# Side-chain swaps at a nanobody–protease interface

The target is a bacterial putative ATP-dependent zinc protease domain-containing protein.

Target sequence: MTSLDIIGRAEKVTFPSLRIRKVPAKIDTGADASSIWCSKSRIIKGELRCVLFGPASEHYSGDIVIFKKRDFDLTRVANSFGHKQLRYKVKIPMEVKGRTINATFTLTDRSTKLYPVLIGRSTLQGKFLVDVRRGSPLHEVESARRKRLKFEMKRIKKELKS

Starting nanobody, numbered sequentially along its chain: QVQLQESGGGLVQAGGSLRLSCKASGITVSIFAMTWYRQAPGKERELVALIQRSGRINTVDSVKGRFTISRDNVQNTVYLEMNNLKPEDTAVYYCNAFDGETFDDYWGQGTQVTVSS

A model of the two together, with the target as the first chain:
Amino acid sequence: MTSLDIIGRAEKVTFPSLRIRKVPAKIDTGADASSIWCSKSRIIKGELRCVLFGPASEHYSGDIVIFKKRDFDLTRVANSFGHKQLRYKVKIPMEVKGRTINATFTLTDRSTKLYPVLIGRSTLQGKFLVDVRRGSPLHEVESARRKRLKFEMKRIKKELKS
Amino acid sequence: QVQLQESGGGLVQAGGSLRLSCKASGITVSIFAMTWYRQAPGKERELVALIQRSGRINTVDSVKGRFTISRDNVQNTVYLEMNNLKPEDTAVYYCNAFDGETFDDYWGQGTQVTVSS
């Protein structure tokens, strides 16, 4: 067993088999499972067909990704509010920090999230130590999110005075 | 009404070549993900090759370098060029058209390919 690699609080990941590169991923030790943005999915004749990301994403192509029976399954996932839901999970080889991992992702609508990919404990376990001082590949996105929250707080404070 | 009609199958000796055609009517092949599948006796249907609406191509490892998928937008036809055929390629080959936005899914009737040793 090699020593654990260091990973930041956010990283860019690559999916070579899908020809998708440099996708922003949130490293989230508070999540059990990893997830990837999927806008549509359906099982057709025993295969799971899906479209990853959405039209607003720079990583969106509209291409179809097809998973064989052995590479997908159903799973129960708690959302950020603790409610359990059924989701497809898929196996996708992923490159991150110079390492290739055959990672399992739940298919999730992340259209309202800053990060189209979330890396949870199931993917981190035994492979990475998280250094929260590192990993700001989306500085501009995080800065924009902070500005939006600031604006929303000002709006809410204004509404409270009335 | 949408129809996909496969043709070009038949009996061929090992090492031989065939070109399968899938002529579409009622849809325009260039705006669909077009796929060739095959199903051998007693086996599950399996993907062979895919051409995306973008033109990006995926081919399964077992036929990589031997089979080529292509699309002719003028003829509204998708092809599977099969070279160096092996007995294990024996199957019914099906054409599939899939729209990633509506998830409409269309299948042809299949064409038999038999490779003798």
């Amino acid at each position: 067993m090699t020593s654990l690699d260091i990973i930041g609080r956010a990283e860019k990941v690559t999916f070579p088999s899908l020809r998708i590169r440099k996708v922003p991923a949130k490293i989230d030790t508070g999540a059990d499972a990893s997830s990837i943005w999927c806008s549509k999915s359906r099982i057709i004749k025993g295969e799971l067909r899906c479209v990853l990301f959405g039209p607003a994403s720079e990583h969106y192509s509209g291409d179809i990704v097809i998973f064989k029976k052995r590479d997908f399954d159903l799973t129960r996932v708690a959302n950020s509010f603790g409610h359990k839901q059924l989701r497809y999970k898929v196996k996708i080889p992923m490159e991150v920090k110079g390492r290739t991992i055959n990672a399992t992702f739940t298919l999730t609508d992340r259209s309202t999230k800053l990060y189209p990919v979330l890396i949870g404990r199931s993917t981190l376990q035994g492979k990475f130590l998280v250094d929260v001082r590192r990993g700001s590949p989306l500085h501009e996105v995080e800065s924009a999110r902070r500005k939006r929250l600031k604006f929303e707080m000002k709006r809410i404070k204004k509404e409270l005075k009335s | 009404q949408v129809q996909l009609q496969e043709s070009g199958g038949g009996l061929v000796q090992a090492g031989g070549s065939l070109r399968l055609s899938c002529k579409a009517s009622g849809i325009t092949v260039s705006i669909f993900a077009m796929t060739w599948y095959r199903q051998a006796p007693g086996k599950e249907r399996e993907l062979v090759a895919l051409i995306q609406r973008s033109g990006r191509i995926n081919t399964v490892d077992s036929v990589k370098g031997r089979f080529t998928i292509s699309r002719d937008n003028v003829q509204n036809t998708v092809y599977l060029e099969m070279n160096n055929l092996k007995p294990e390629d024996t199957a019914v080959y099906y054409c599939n058209a899939f729209d990633g936005e509506t998830f409409d899914d269309y299948w042809g009737q299949g064409t038999q390919v038999t490779v003798s040793s």

Every structure and every effect on binding described here is computed rather than measured.

## The CDR3 loop

The first mutant, G100P in the binder's CDR3, gives a predicted gain. Glycine only grazes target K40, V51 and I64, and proline makes similarly faint contact with target V51, G62 and I64. These contacts do not explain the gain, though proline may help by restricting the loop's backbone. The mutant becomes the current lead.

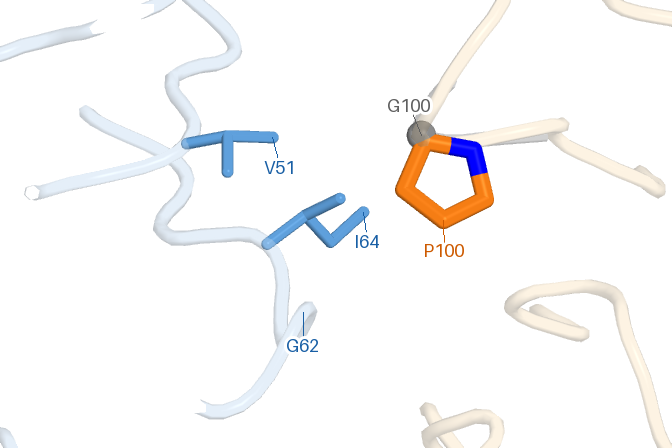
G100P beside target V51, G62 and I64, with the old side chain gray, the new one orange and target residues blue. Only one of the repeated predictions is pictured each time, with dashes for its possible hydrogen bonds; the description keeps to bonds found in a majority of the models.

T102S+D105Y, also in CDR3, scores below the current lead. Binder position 102 stays at the fringe of target K40 and R42, and Y105 rests against target I44 as aspartate did, while binder F103 loses contact with target R49. Removing a negative charge near this basic patch may be costly, but the two swaps are not separated here.

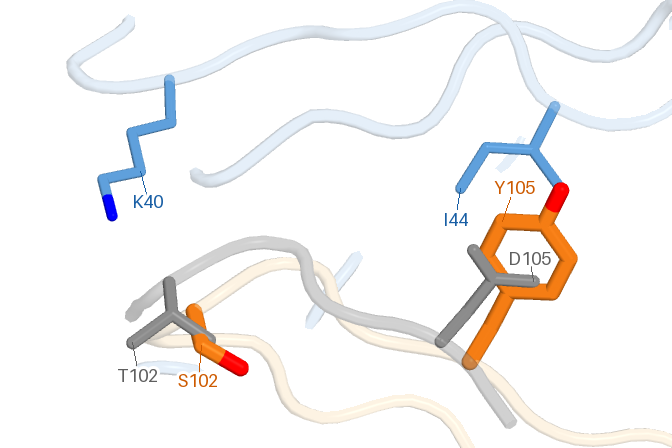
T102S+D105Y, shown with target K40 and I44.

## Around target D63 and I64

Q52N in CDR2 brings a predicted loss. The shorter amide still lies against target D63 and hydrogen-bonds to the backbone of target I64. The changes are elsewhere: binder S54 adds a backbone hydrogen bond to target D63, binder R56 leaves target R19, and binder F103 leaves target R49. Keeping the same bond with less reach may force a less favorable fit.

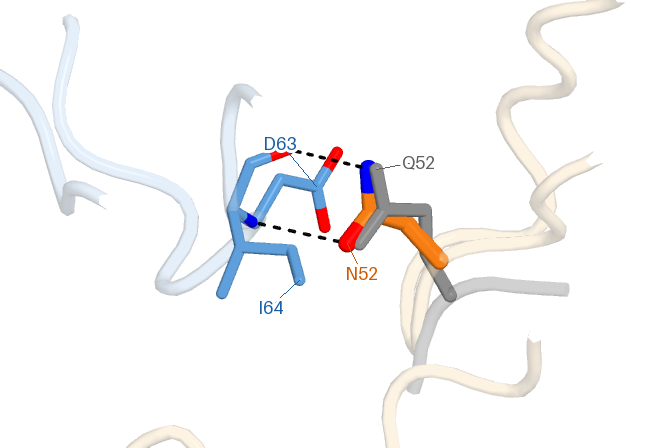
Q52N beside target D63 and I64.

A33F+S54K, spanning CDR1 and CDR2, is predicted to be severely damaging. In the current lead, binder A33 sits against target I64 and binder S54 hydrogen-bonds to target D63. The mutant cannot be placed reliably on the target, so its contacts are unknown. Both swaps add considerable bulk, and either could crowd this target loop.

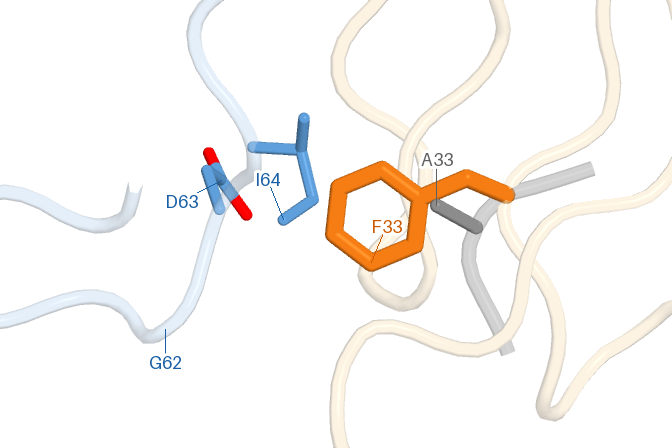
The A33F swap with target G62, D63 and I64.

Q52R+F103P scores far below the current lead, and its modelled position is uncertain. Before the swaps, binder Q52 bonds to the backbone of target I64, while binder F103 covers target K40, S41, R42, R49, C50 and V51 and makes a backbone hydrogen bond to R42. Arginine brings extra length and charge, and proline lacks both the aromatic ring and a backbone NH. Either change could be responsible.

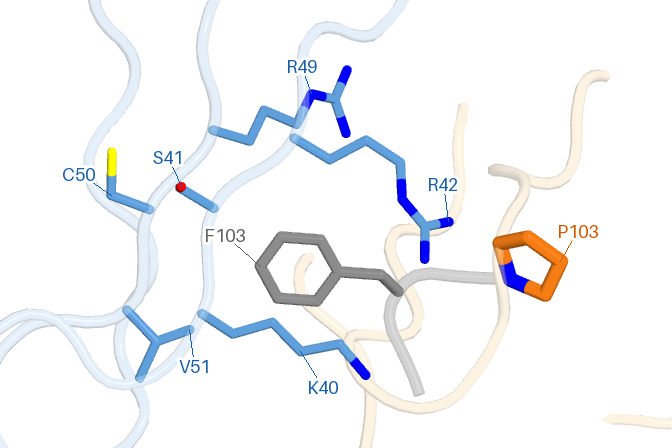
F103P laid onto the earlier design's pose, with target K40, S41, R42, R49, C50 and V51.

Q52Y on its own produces a large predicted loss. No dependable arrangement of the complex emerges, so there are no new contacts to compare. A rigid ring probably cannot fit beside target D63 and reach the backbone of target I64 as the slender glutamine does.

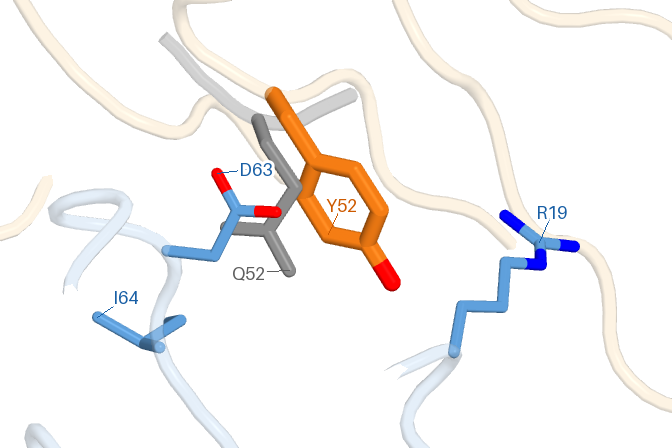
Q52Y laid onto the earlier design's pose, with target R19, D63 and I64.

## Around target I44 and R49

Back in CDR3, D105S is predicted to be damaging. Serine keeps the contact with target I44, and binder L47 gains one with target I66, so the contacts do not account for the loss. Charge is a plausible reason, since both serine and tyrosine remove the carboxylate. Binder D105 forms a salt bridge with target R49 in the starting model, although that bridge is not seen in the current lead.

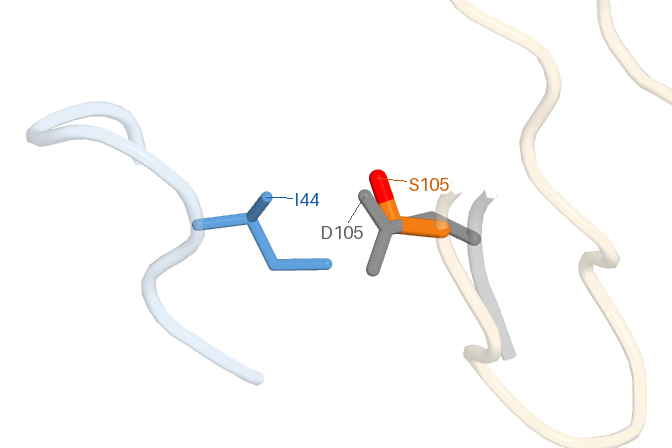
D105S next to target I44.

A large predicted loss follows F98L in CDR3. Phenylalanine spans target I44, R49 and I64, whereas leucine no longer reaches I44. Binder Y37, in the framework, also loses its hydrogen bonds to target E47 and R49, and binder A33 parts from target I64. New contacts from binder R53, S54 and P100 to target G62, D63 and I64 do not compensate. The broad aromatic ring seems to seat the surrounding interface as well as fill its own site.

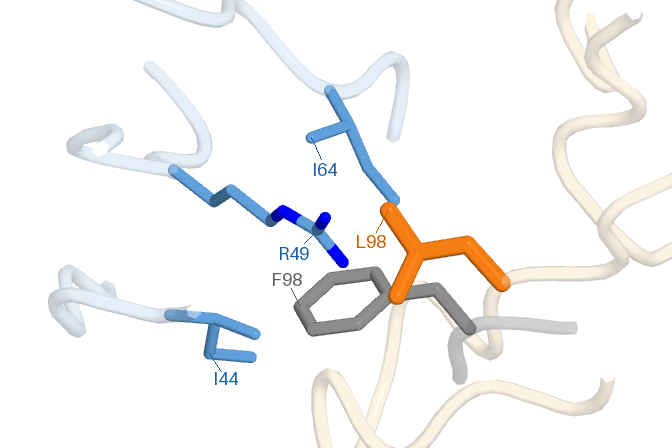
F98L among target I44, R49 and I64.

## CDR2 and the neighboring loops

R56T in CDR2 is predicted to be tolerated, scoring about level with the current lead. Arginine forms a salt bridge with target D63 but also lies against the like-charged target R19. Threonine keeps contact with R19 and drops both the attraction and the repulsion, which may roughly cancel. The swap is not carried forward.

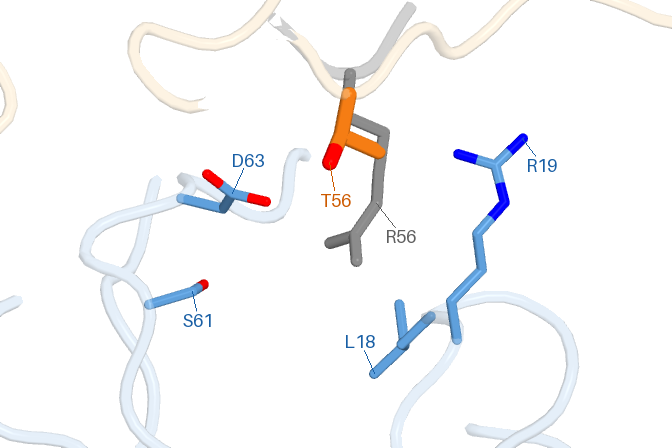
R56T with target L18, R19, S61 and D63.

The CDR3 pair P100L+F103D yields a predicted loss. Leucine makes fuller contact than proline, meeting target K40, R42, C50, V51 and I64. Aspartate trades the phenylalanine's wide footprint for a salt bridge with target R42, and binder E101 loses its backbone hydrogen bond to target K40. The new contacts may not repay a change in loop shape, but neither swap can be singled out.

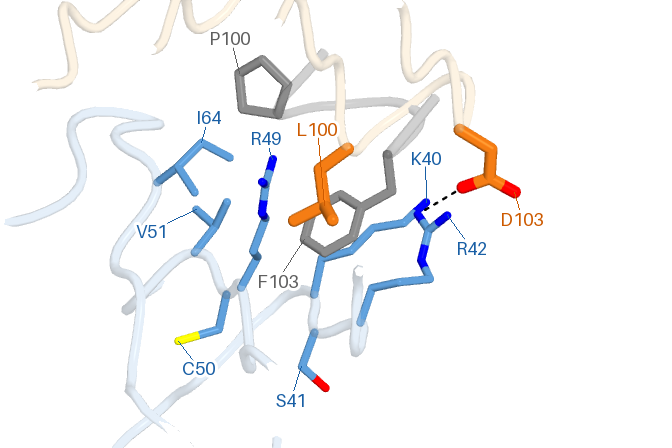
P100L+F103D with target K40, S41, R42, R49, C50, V51 and I64.

With S54T in CDR2, predicted binding is essentially unchanged. Threonine preserves the hydrogen bond to target D63 and fits more closely against that residue, while binder E44 gains a salt bridge with target K69. A small hydroxyl side chain appears sufficient here, and the current lead keeps serine.

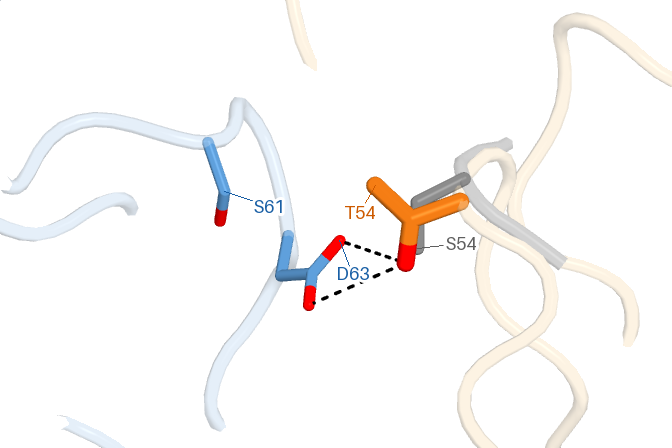
S54T beside target S61 and D63.

A33L+Q52M scores far below the current lead. The original residues meet target I64 and D63, but the mutant has no trustworthy modelled placement. Leucine may be too large for the alanine's space, and methionine cannot reproduce the amide's hydrogen bond. Both ideas fit the earlier mutants at these positions, though this pair isolates neither.

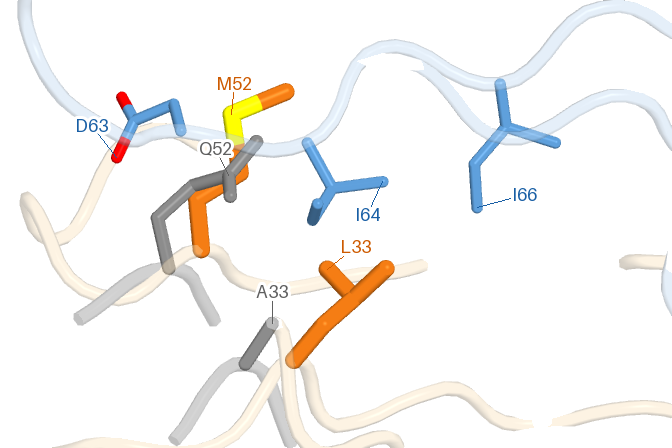
A33L+Q52M with target D63, I64 and I66.

## Around target R42 and R49

F98Y+F103G in CDR3 is predicted to be advantageous. Tyrosine retains the ring's contacts with target I44, R49 and I64 and adds a hydrogen bond to target R42. Glycine gives up the broad footprint of binder F103 and only skims R42. Meanwhile binder P100 gains a backbone hydrogen bond to target R42 and settles against target V51. Binder R45 bonds to the backbone of target K45, and binder E101 loses its backbone bond to target K40.

Removing the ring at binder position 103 may let target R42 engage the new hydroxyl and the loop backbone, but the credit belongs to the pair. Both swaps join G100P in the current lead.

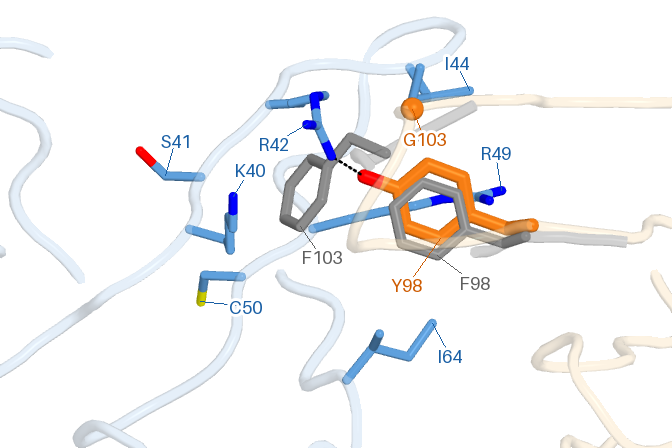
F98Y+F103G with target K40, S41, R42, I44, R49, C50 and I64.

T35P, at the end of CDR1, scores above the current lead. Threonine has no consistent target contact, proline just brushes target R49, and binder R45 loses its hydrogen bond to the backbone of target K45. The contacts leave the gain unexplained, and an effect on the binder's local shape is only a possibility. The swap is carried forward.

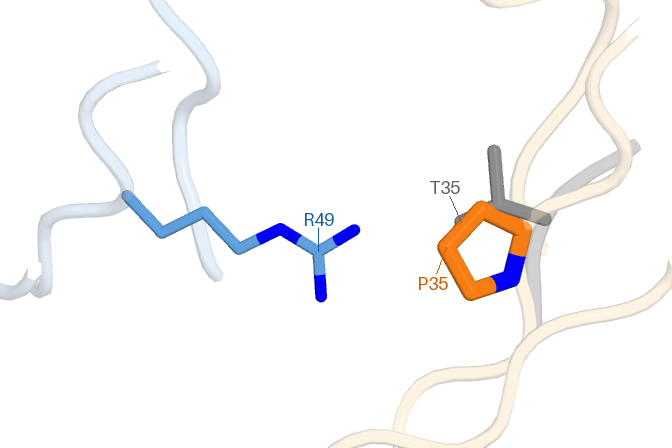
T35P near target R49.

## The CDR2 tip and target D63

R56T, now made in the updated lead, is neutral for predicted binding. Here threonine replaces the arginine's salt bridge to target D63 with a hydrogen bond to the same residue. A positive charge at this position thus looks dispensable in both backgrounds. The current lead retains arginine.

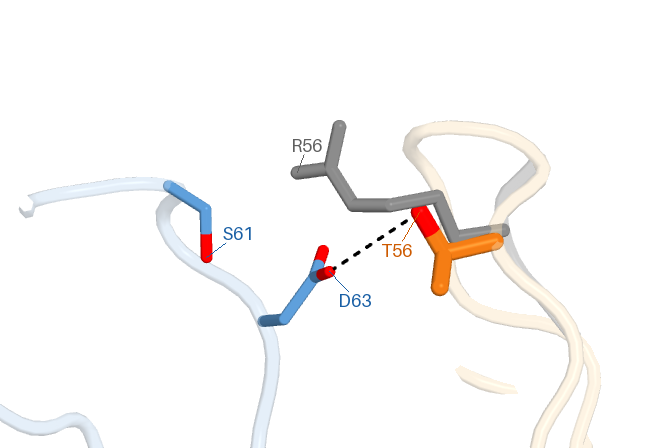
R56T beside target S61 and D63.

S54Q+R56I causes a large predicted loss. The hydrogen bond and salt bridge to target D63 both disappear, leaving glutamine loosely near target S61, G62 and D63, and isoleucine in glancing contact with D63. In CDR3, binder Y98 and E101 also lose their hydrogen bonds to target R42. The tolerated swaps at positions 54 and 56 always left one of them bonded to D63, so losing both bonds may unsettle the wider interface. The pair is not kept.

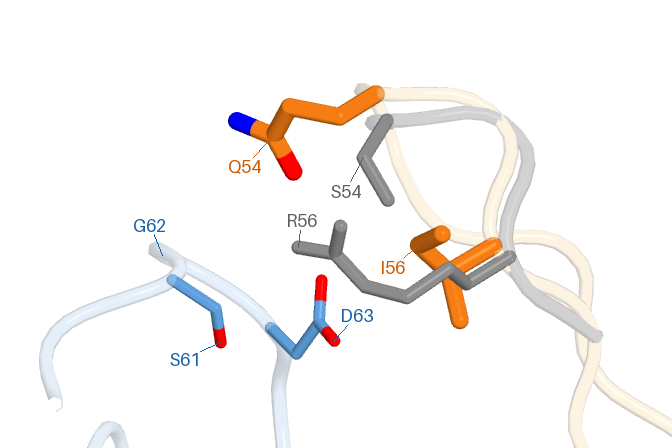
S54Q+R56I with target S61, G62 and D63.

## The whole interface

The best design overall is T35P+F98Y+G100P+F103G. It scores far above the starting nanobody, and its interface is predicted with confidence.

Final sequence: QVQLQESGGGLVQAGGSLRLSCKASGITVSIFAMPWYRQAPGKERELVALIQRSGRINTVDSVKGRFTISRDNVQNTVYLEMNNLKPEDTAVYYCNAYDPETGDDYWGQGTQVTVSS

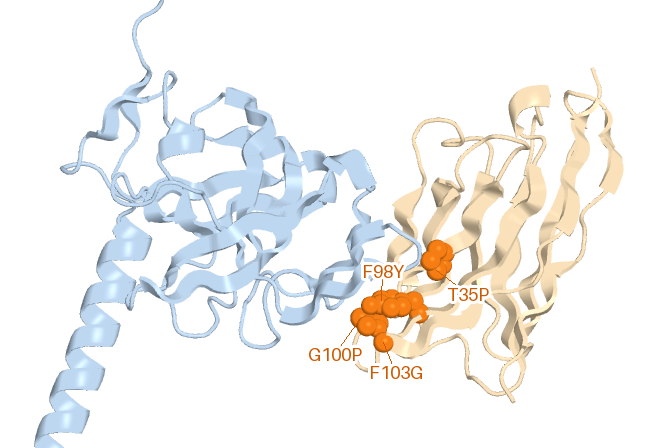
The final complex, with the target pale blue, the binder pale orange and the side chains that differ from the start as orange spheres.

The predictions favor an aromatic ring at binder position 98, bridging target I44, R49 and I64. The preferred form is tyrosine paired with glycine at 103 and proline at 100, an arrangement in which the tyrosine hydroxyl and the CDR3 backbone both bond to target R42. Polar and acidic binder residues complement the nearby charges: Y37, N96 and D105 engage target R49, and E101 pairs with target K40.

At the target's D63–I64 loop, the predictions favor glutamine at binder position 52 and a small hydroxyl side chain at 54, with either arginine or threonine at 56. Binder A33 and L50 give target I64 nonpolar neighbors, and proline is favored at binder position 35 despite little direct contact.

They argue against leucine at 98, a shorter or aromatic residue at 52, loss of the acid at 105, and removal of both side-chain bonds to target D63. Bulk at binder position 33 also looks risky, although it appears only alongside other swaps.